# Mutating a minibinder against a Chlamydiota zinc ribbon protein

The binder covered a mostly helical surface of a zinc ribbon domain-containing protein from Chlamydiota, where exposed nonpolar side chains lay among several acidic ones. The target sequence shown may be a single domain of that protein.

Target: MIALNRYDWKQIRLIEKKLILFENKKIGLFDLITDLDGLLNTLETVADSWKDNFRSGINSLEIIYDSIEDGSISKWRGNFEEDLHKSVLKLKKMVMLLLEEYLKISDSNVSEVAIEGDSKWFICPNCNDAWESMSSSAMIVCPKCERVCHNPRARGK

Starting 63-residue minibinder: MEKFKNKEEAEKAIDRLIEEARNPDLTKKEKYKIYKQMYAIAKAYGIDYKYIYPFWYETFFLN

Predicted starting complex, target first:
Amino acid sequence: MIALNRYDWKQIRLIEKKLILFENKKIGLFDLITDLDGLLNTLETVADSWKDNFRSGINSLEIIYDSIEDGSISKWRGNFEEDLHKSVLKLKKMVMLLLEEYLKISDSNVSEVAIEGDSKWFICPNCNDAWESMSSSAMIVCPKCERVCHNPRARGK
Amino acid sequence: MEKFKNKEEAEKAIDRLIEEARNPDLTKKEKYKIYKQMYAIAKAYGIDYKYIYPFWYETFFLN
């Protein structure tokens, strides 16, 4: 129930990035485990129940890693790949849900004015994405993060 | 886990573990086991993770 502060938001996005790098075979399992453990330990405001569940997932990865090193399952069971995939997927789902909750809880739907770049450009005050639009509507929506913003060009004079 | 008299002695124990883990002959896996000991001591004695963070960052995250 505690909202993410800006720092924890960045740390959770780094966790997501490490999981994706692992799935894309850019880092190994041990490096994933050590990176996730340290990043998890930096979190300041994330609920303890979420952190405990996430650590349980890291522990599952550690068990798989130790079993591979031990040789006890690598030759014998083709399904250690399935167990590994399921554990990573569980962690990704936890991260995605937390990031989605942050976006919904941040008061992102109304009230901030989009930043005017030049005559056709808007800049999202939430995520800094820039997009081209000639819209004259009172409200505009960032195409990247879906934040609803006031249109700086809509007020007639 | 070894018992310490107070937080200050626990901090000294973490310092010794950090020094032990800087041994260049240790594998990354061996350093991770020592890191887990550091974390366990810090948690037990209310020592902020920021005390360990520089070691973790330099040892695992950068390299």
């Amino acid at each position: 129930m505690i909202a993410l502060n800006r720092y924890d938001w960045k740390q959770i996005r780094l966790i997501e990035k490490k999981l994706i790098l692992f799935e894309n075979k850019k880092i190994g399992l041990f490096d994933l485990i050590t990176d996730l453990d340290g990043l998890l330990n930096t979190l300041e405001t994330v609920a303890d129940s979420w952190k405990d569940n996430f650590r349980s997932g890291i522990n599952s990865l550690e068990i798989i890693y130790d079993s591979i090193e031990d040789g006890s399952i690598s030759k014998w069971r083709g399904n250690f790949e399935e167990d590994l995939h399921k554990s990573v997927l569980k962690l990704k789902k936890m991260v995605m849900l937390l990031l989605e909750e942050y976006l919904k809880i941040s008061d992102s739907n109304v009230s901030e004015v989009a930043i005017e770049g030049d005559s056709k450009w808007f800049i999202c005050p939430n995520c800094n994405d820039a997009w081209e639009s000639m819209s004259s509507s009172a409200m505009i929506v960032c195409p990247k993060c879906e934040r609803v913003c006031h249109n700086p060009r809509a007020r007639g004079k | 886990m070894e018992k310490f008299k107070n937080k200050e002695e626990a901090e000294k124990a973490i310092d010794r573990l950090i020094e032990e883990a800087r041994n260049p002959d240790l594998t990354k896996k061996e350093k991770y086991k020592i890191y887990k000991q550091m974390y366990a001591i810090a948690k037990a004695y209310g020592i902020d993770y920021k005390y360990i963070y520089p070691f973790w960052y330099e040892t695992f995250f950068l390299n």

All structures and binding effects described here were computed, and none was measured. The binder's second helix lay along the target's Phe30, Thr34 and Asp37, with lysines reaching Asp31, Glu62 and Asp66. Its third helix set aromatic rings against the surface around Gly38, Leu39 and Thr42. In each round, a script mutated the binder's working design, the best version so far, and the variant was compared with it.

## Round 1: Tyr39 to Arg and Trp56 to Phe

Predicted affinity decreased sharply with Tyr39 to Arg and Trp56 to Phe. Tyr39 had hydrogen-bonded to the target's Asn41, while Trp56 had bonded to the Thr34 backbone and covered Asp35, Gly38 and Leu39. Phenylalanine lacks tryptophan's ring NH, a plausible cost, but the variant could not be placed reliably and the two effects were inseparable.

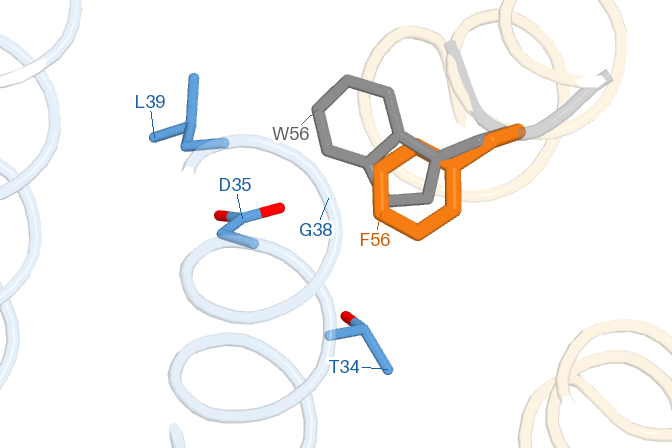
Trp56 to Phe, overlaid on the earlier pose near target Thr34, Asp35, Gly38 and Leu39, with the old side chain gray, the new one orange and target residues blue. Only one of the repeated predictions is pictured each time, with dashes for its possible hydrogen bonds; the discussion ignores those that don't recur across predictions.

## Round 2: Lys36 to Arg

Lys36 to Arg, on the second helix, was computed to be unfavorable. Arginine kept lysine's salt bridge to the target's Glu62 and added one to Asp37, which also gained a hydrogen bond from the binder's Tyr32. These extra contacts did not explain the decline.

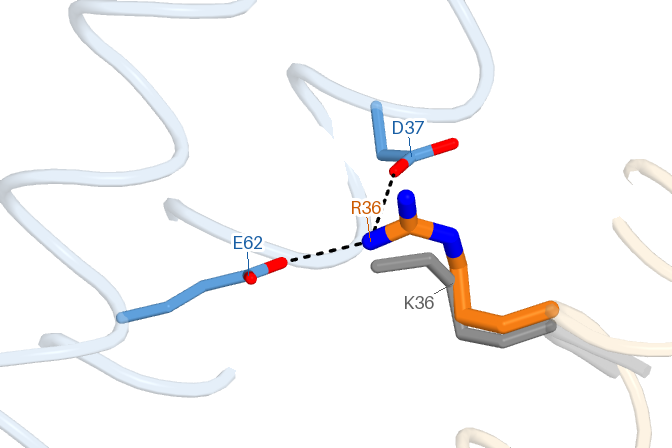
Lys36 to Arg beside target Asp37 and Glu62.

## Round 3: Phe60 to Arg and Phe61 to Trp

Computed binding went down steeply with Phe60 to Arg and Phe61 to Trp, both on the third helix. Phe60 had rested on the target's Thr34, and Phe61 against Lys18, Asp35 and Leu39. No dependable pose remained; either the new charge or the bulkier ring could have disrupted this packing.

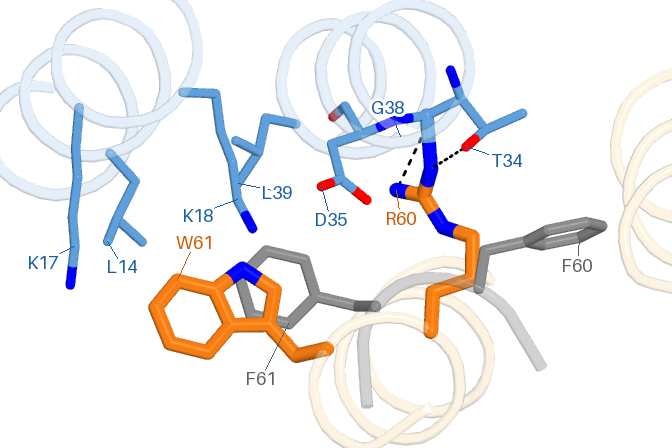
Phe60 to Arg and Phe61 to Trp near target Lys18, Thr34, Asp35 and Leu39.

## Round 4: Tyr39 to Pro and Tyr49 to Leu

The variant with Tyr39 to Pro and Tyr49 to Leu underperformed badly in silico. Both tyrosines had touched the target's Asn41, and Tyr49 also met Thr42. Proline may have distorted the second helix, and leucine offers no flat ring, but the uncertain pose left the cause open.

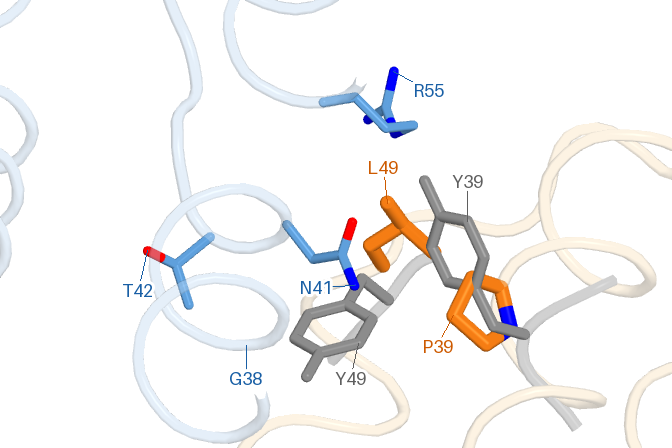
Tyr39 to Pro and Tyr49 to Leu near target Gly38, Asn41, Thr42 and Arg55.

## Round 5: Lys29 to Leu and Lys36 to Arg

Combining Lys29 to Leu with Lys36 to Arg greatly decreased predicted affinity and left no convincing complex. Lys29 had lain against the target's Phe30 and Tyr65 while pairing with Asp66, a salt bridge leucine cannot make. Since Arg36 alone had been less damaging, that loss probably added to the cost.

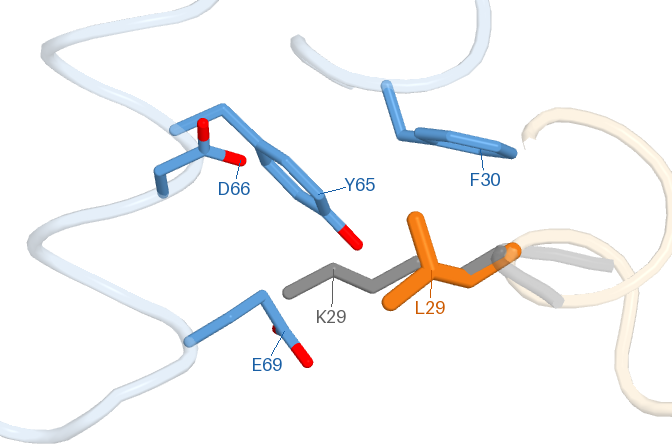
Lys29 to Leu among target Phe30, Tyr65, Asp66 and Glu69.

## Round 6: Lys36 to Arg and Phe61 to Leu

Lys36 to Arg with Phe61 to Leu was computed to be highly unfavorable. The binder had no well-defined position, although it had kept one with Arg36 alone. This suggested that leucine, though hydrophobic, could not replace the ring against the target's Lys18, Asp35 and Leu39.

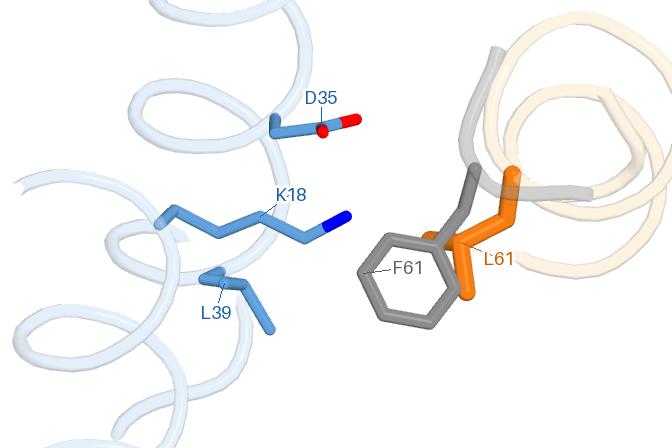
Phe61 to Leu, overlaid on the earlier pose beside target Lys18, Asp35 and Leu39.

## Round 7: Tyr32 to Trp

Predicted affinity increased with Tyr32 to Trp, which entered the working design. On the second helix, tyrosine had contacted the target's Phe30, Ile33 and Thr34 and hydrogen-bonded to Glu62. Tryptophan kept Phe30 and Thr34 and reached Asp37, without the Ile33 contact or the hydrogen bond in this model. Its broader ring may have covered the helix surface better.

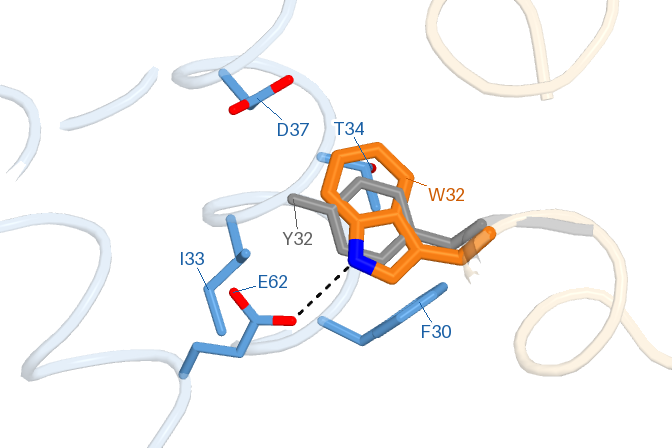
Tyr32 to Trp against target Phe30, Ile33, Thr34, Asp37 and Glu62.

## Round 8: Tyr35 to Trp and Lys50 to Ile

With Tyr35 to Trp and Lys50 to Ile, computed binding went far down. Tyr35 had hydrogen-bonded to the target's Asp37 and Asn41, and Lys50, on the third helix, had formed a salt bridge with Glu44 in a target loop. The mutations removed both the hydroxyl and the charge, and either could account for the unresolved pose.

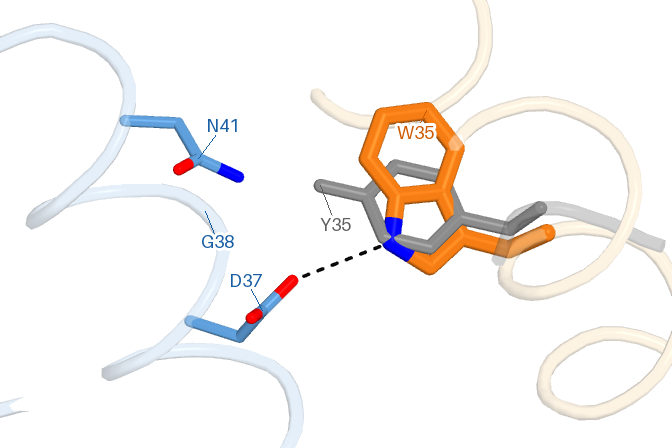
Tyr35 to Trp near target Asp37, Gly38 and Asn41.

## Round 9: Phe60 to Met

Phe60 to Met underperformed by a wide margin in silico. The ring's only steady partner had been the target's Thr34, yet methionine gave no trustworthy pose. A rigid, flat face seemed to matter more than that modest contact implied.

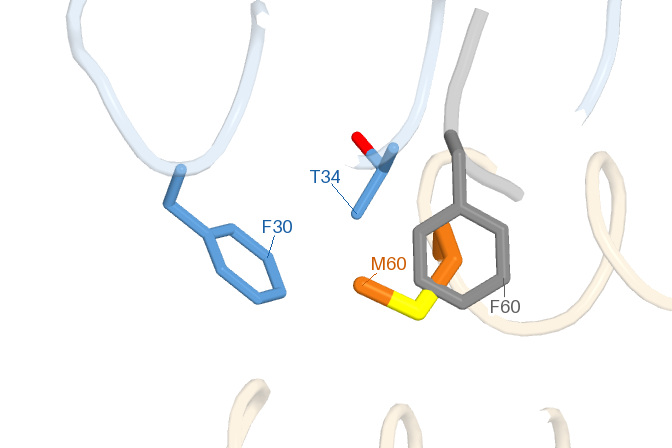
Phe60 to Met beside target Phe30 and Thr34.

## Round 10: Tyr49 to Phe

Tyr49 to Phe was computed to be favorable and joined Trp32 in the working design. The ring stayed on the target's Asn41 and Thr42 and now met Gly38 too. The hydroxyl had made no hydrogen bond to the target, and removing it perhaps let the ring settle closer to the backbone that glycine leaves exposed.

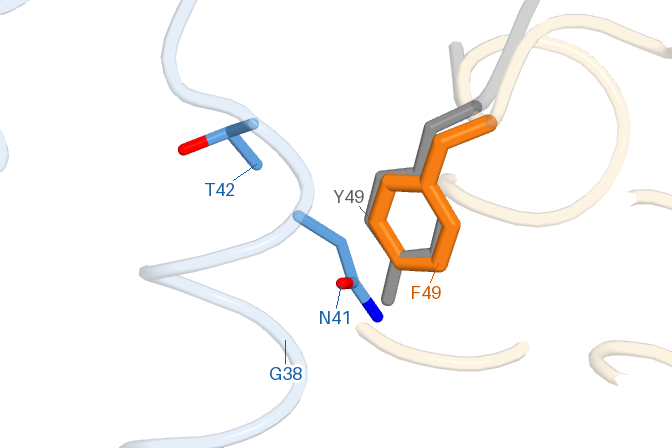
Tyr49 to Phe over target Gly38, Asn41 and Thr42.

## Round 11: Trp32 to Tyr and Tyr53 to Glu

Predicted affinity held about level with Trp32 to Tyr and Tyr53 to Glu, so neither was kept. Tyrosine retained tryptophan's contacts, which by now included a hydrogen bond to the target's Glu62, and added Ile33. On the third helix, Glu53 touched Thr42 as Tyr53 had. The binder's Lys36 gained a salt bridge to Asp37 but approached the positive Arg55. Opposing effects may have canceled.

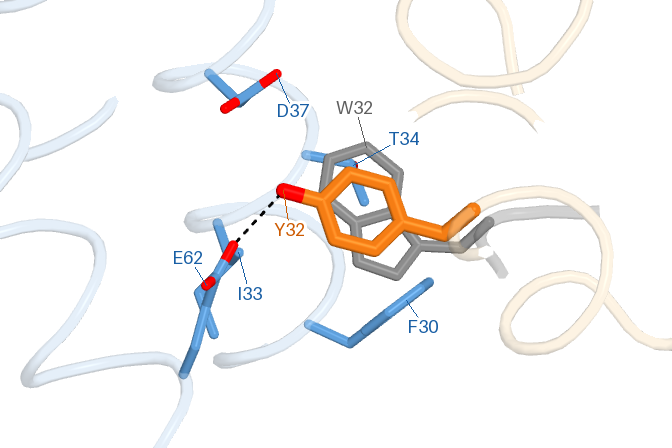
Trp32 to Tyr against target Phe30, Ile33, Thr34, Asp37 and Glu62.

## Round 12: Phe60 to Met

Tried on the working design that now carried Phe49, Phe60 to Met again sent computed binding down sharply. The binder could not be positioned with any certainty, so the gain elsewhere apparently did not offset losing the ring on the target's Thr34.

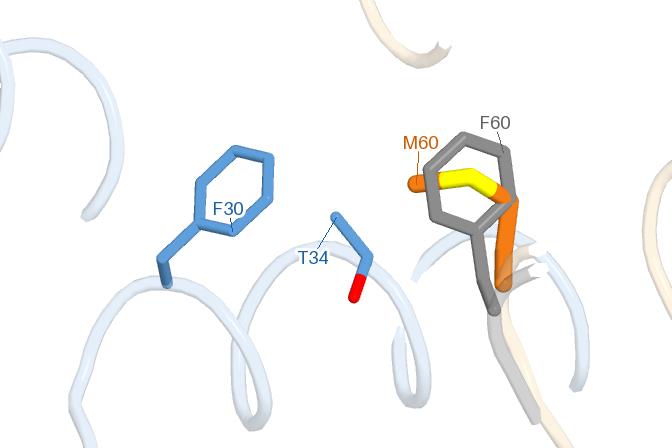
Phe60 to Met near target Phe30 and Thr34.

## Round 13: Tyr39 to Arg and Leu62 to Ala

The variant with Tyr39 to Arg and Leu62 to Ala outperformed the working design in silico and replaced it. Arginine traded tyrosine's contacts with the target's Asn41 for packing and a salt bridge with Asp37, despite lying near Arg55. The binder's residue 62, in a loop, had no lasting target contact before or after. The salt bridge was a plausible source of the gain, though neither mutation was tested alone. The result also cast suspicion on Phe56 in round 1.

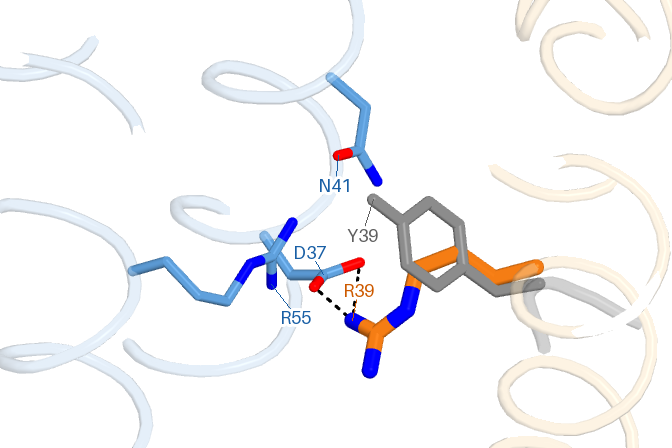
Tyr39 to Arg among target Asp37, Asn41 and Arg55.

## Round 14: Trp56 to Thr

Trp56 to Thr caused a large decrease in predicted affinity and left the pose in doubt. Threonine was presumably too short to cover the target's Asp35, Gly38 and Leu39 or to reach the Thr34 backbone. As with phenylalanine earlier, tryptophan's combination of breadth and a hydrogen-bond donor was gone.

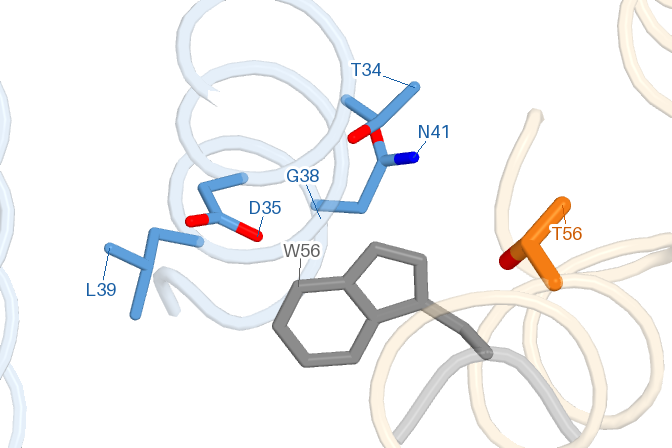
Trp56 to Thr near target Thr34, Asp35, Gly38, Leu39 and Asn41.

## Round 15: Tyr35 to Lys

Computed binding went down heavily with Tyr35 to Lys. Tyrosine had leaned on the target's Asp37 while hydrogen-bonding to it and to Asn41. Lysine could in principle pair with the aspartate, but no credible pose emerged, suggesting that a complementary charge could not replace a precisely held hydroxyl.

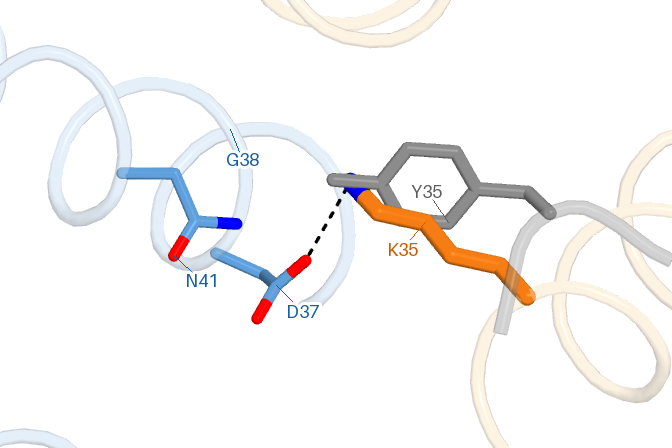
Tyr35 to Lys beside target Asp37, Gly38 and Asn41.

## Round 16: Tyr35 to Glu

Tyr35 to Glu was computed to be strongly unfavorable, with no reliable placement. Glutamate might repel the target's Asp37, but since lysine had fared similarly, the likelier shared cause was the loss of tyrosine's ring and its bonds to Asp37 and Asn41.

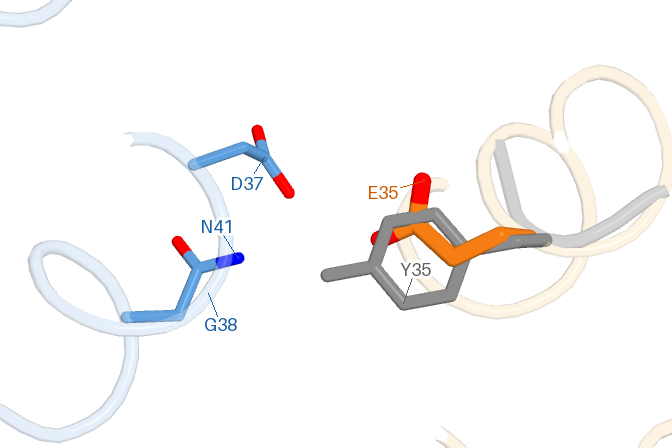
Tyr35 to Glu, overlaid on the earlier pose near target Asp37, Gly38 and Asn41.

## Round 17: Trp32 to Phe

Trp32 to Phe left predicted affinity essentially unchanged, and tryptophan stayed. Phenylalanine kept the target's Phe30, Thr34 and Asp37, added Ile33 and lost the Glu62 hydrogen bond, while the binder's Arg39 came to rest against Arg55. That hydrogen bond appeared dispensable in this background.

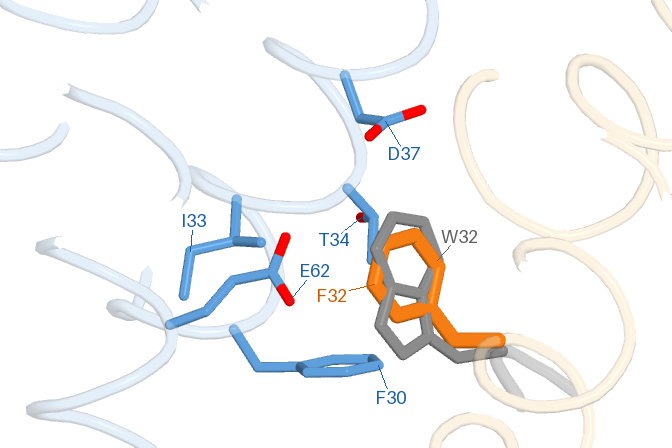
Trp32 to Phe against target Phe30, Ile33, Thr34, Asp37 and Glu62.

## The resulting design

The best design came from round 13 and carried Tyr32 to Trp, Tyr39 to Arg, Tyr49 to Phe and Leu62 to Ala. It far outperformed the starting binder in silico, with a confidently modeled interface.

Final sequence: MEKFKNKEEAEKAIDRLIEEARNPDLTKKEKWKIYKQMRAIAKAYGIDFKYIYPFWYETFFAN

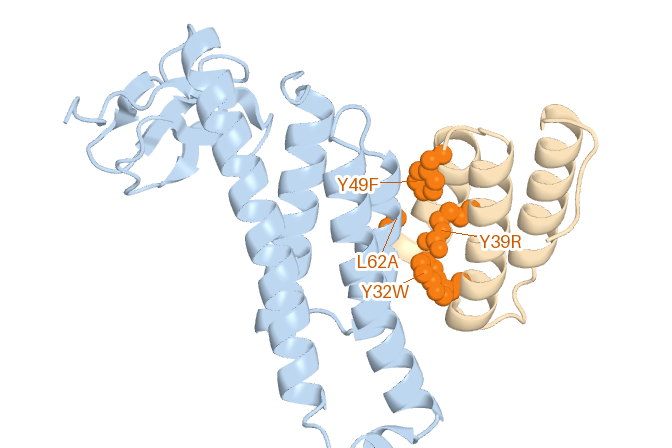
The final complex, with the target pale blue, the binder pale orange and side chains that differ from the start as orange spheres.

## What this target wants from a binder

The predictions favored aromatic rings along the target helix that carries Thr34 and Gly38. The clearest preferences were the binder's Trp56, covering Gly38 and Leu39 and bonding to the Thr34 backbone, Phe60 on Thr34, and Tyr35 bridging Asp37 and Asn41. Phe61 against Leu39 also seemed important, though it was changed only in pairs. Position 49 favored phenylalanine over tyrosine. Position 32 accepted several aromatics, with tryptophan ahead of tyrosine in the single comparison and about level with phenylalanine.

Around these rings, the best model placed positive side chains opposite the target's acids: Lys28 at Asp31, Lys29 at Asp66, Lys36 at Glu62 and Arg39 at Asp37. The predictions argued against smaller or flexible replacements at binder positions 35, 56 and 60, and against arginine at 36, where an extra salt bridge came with weaker computed binding.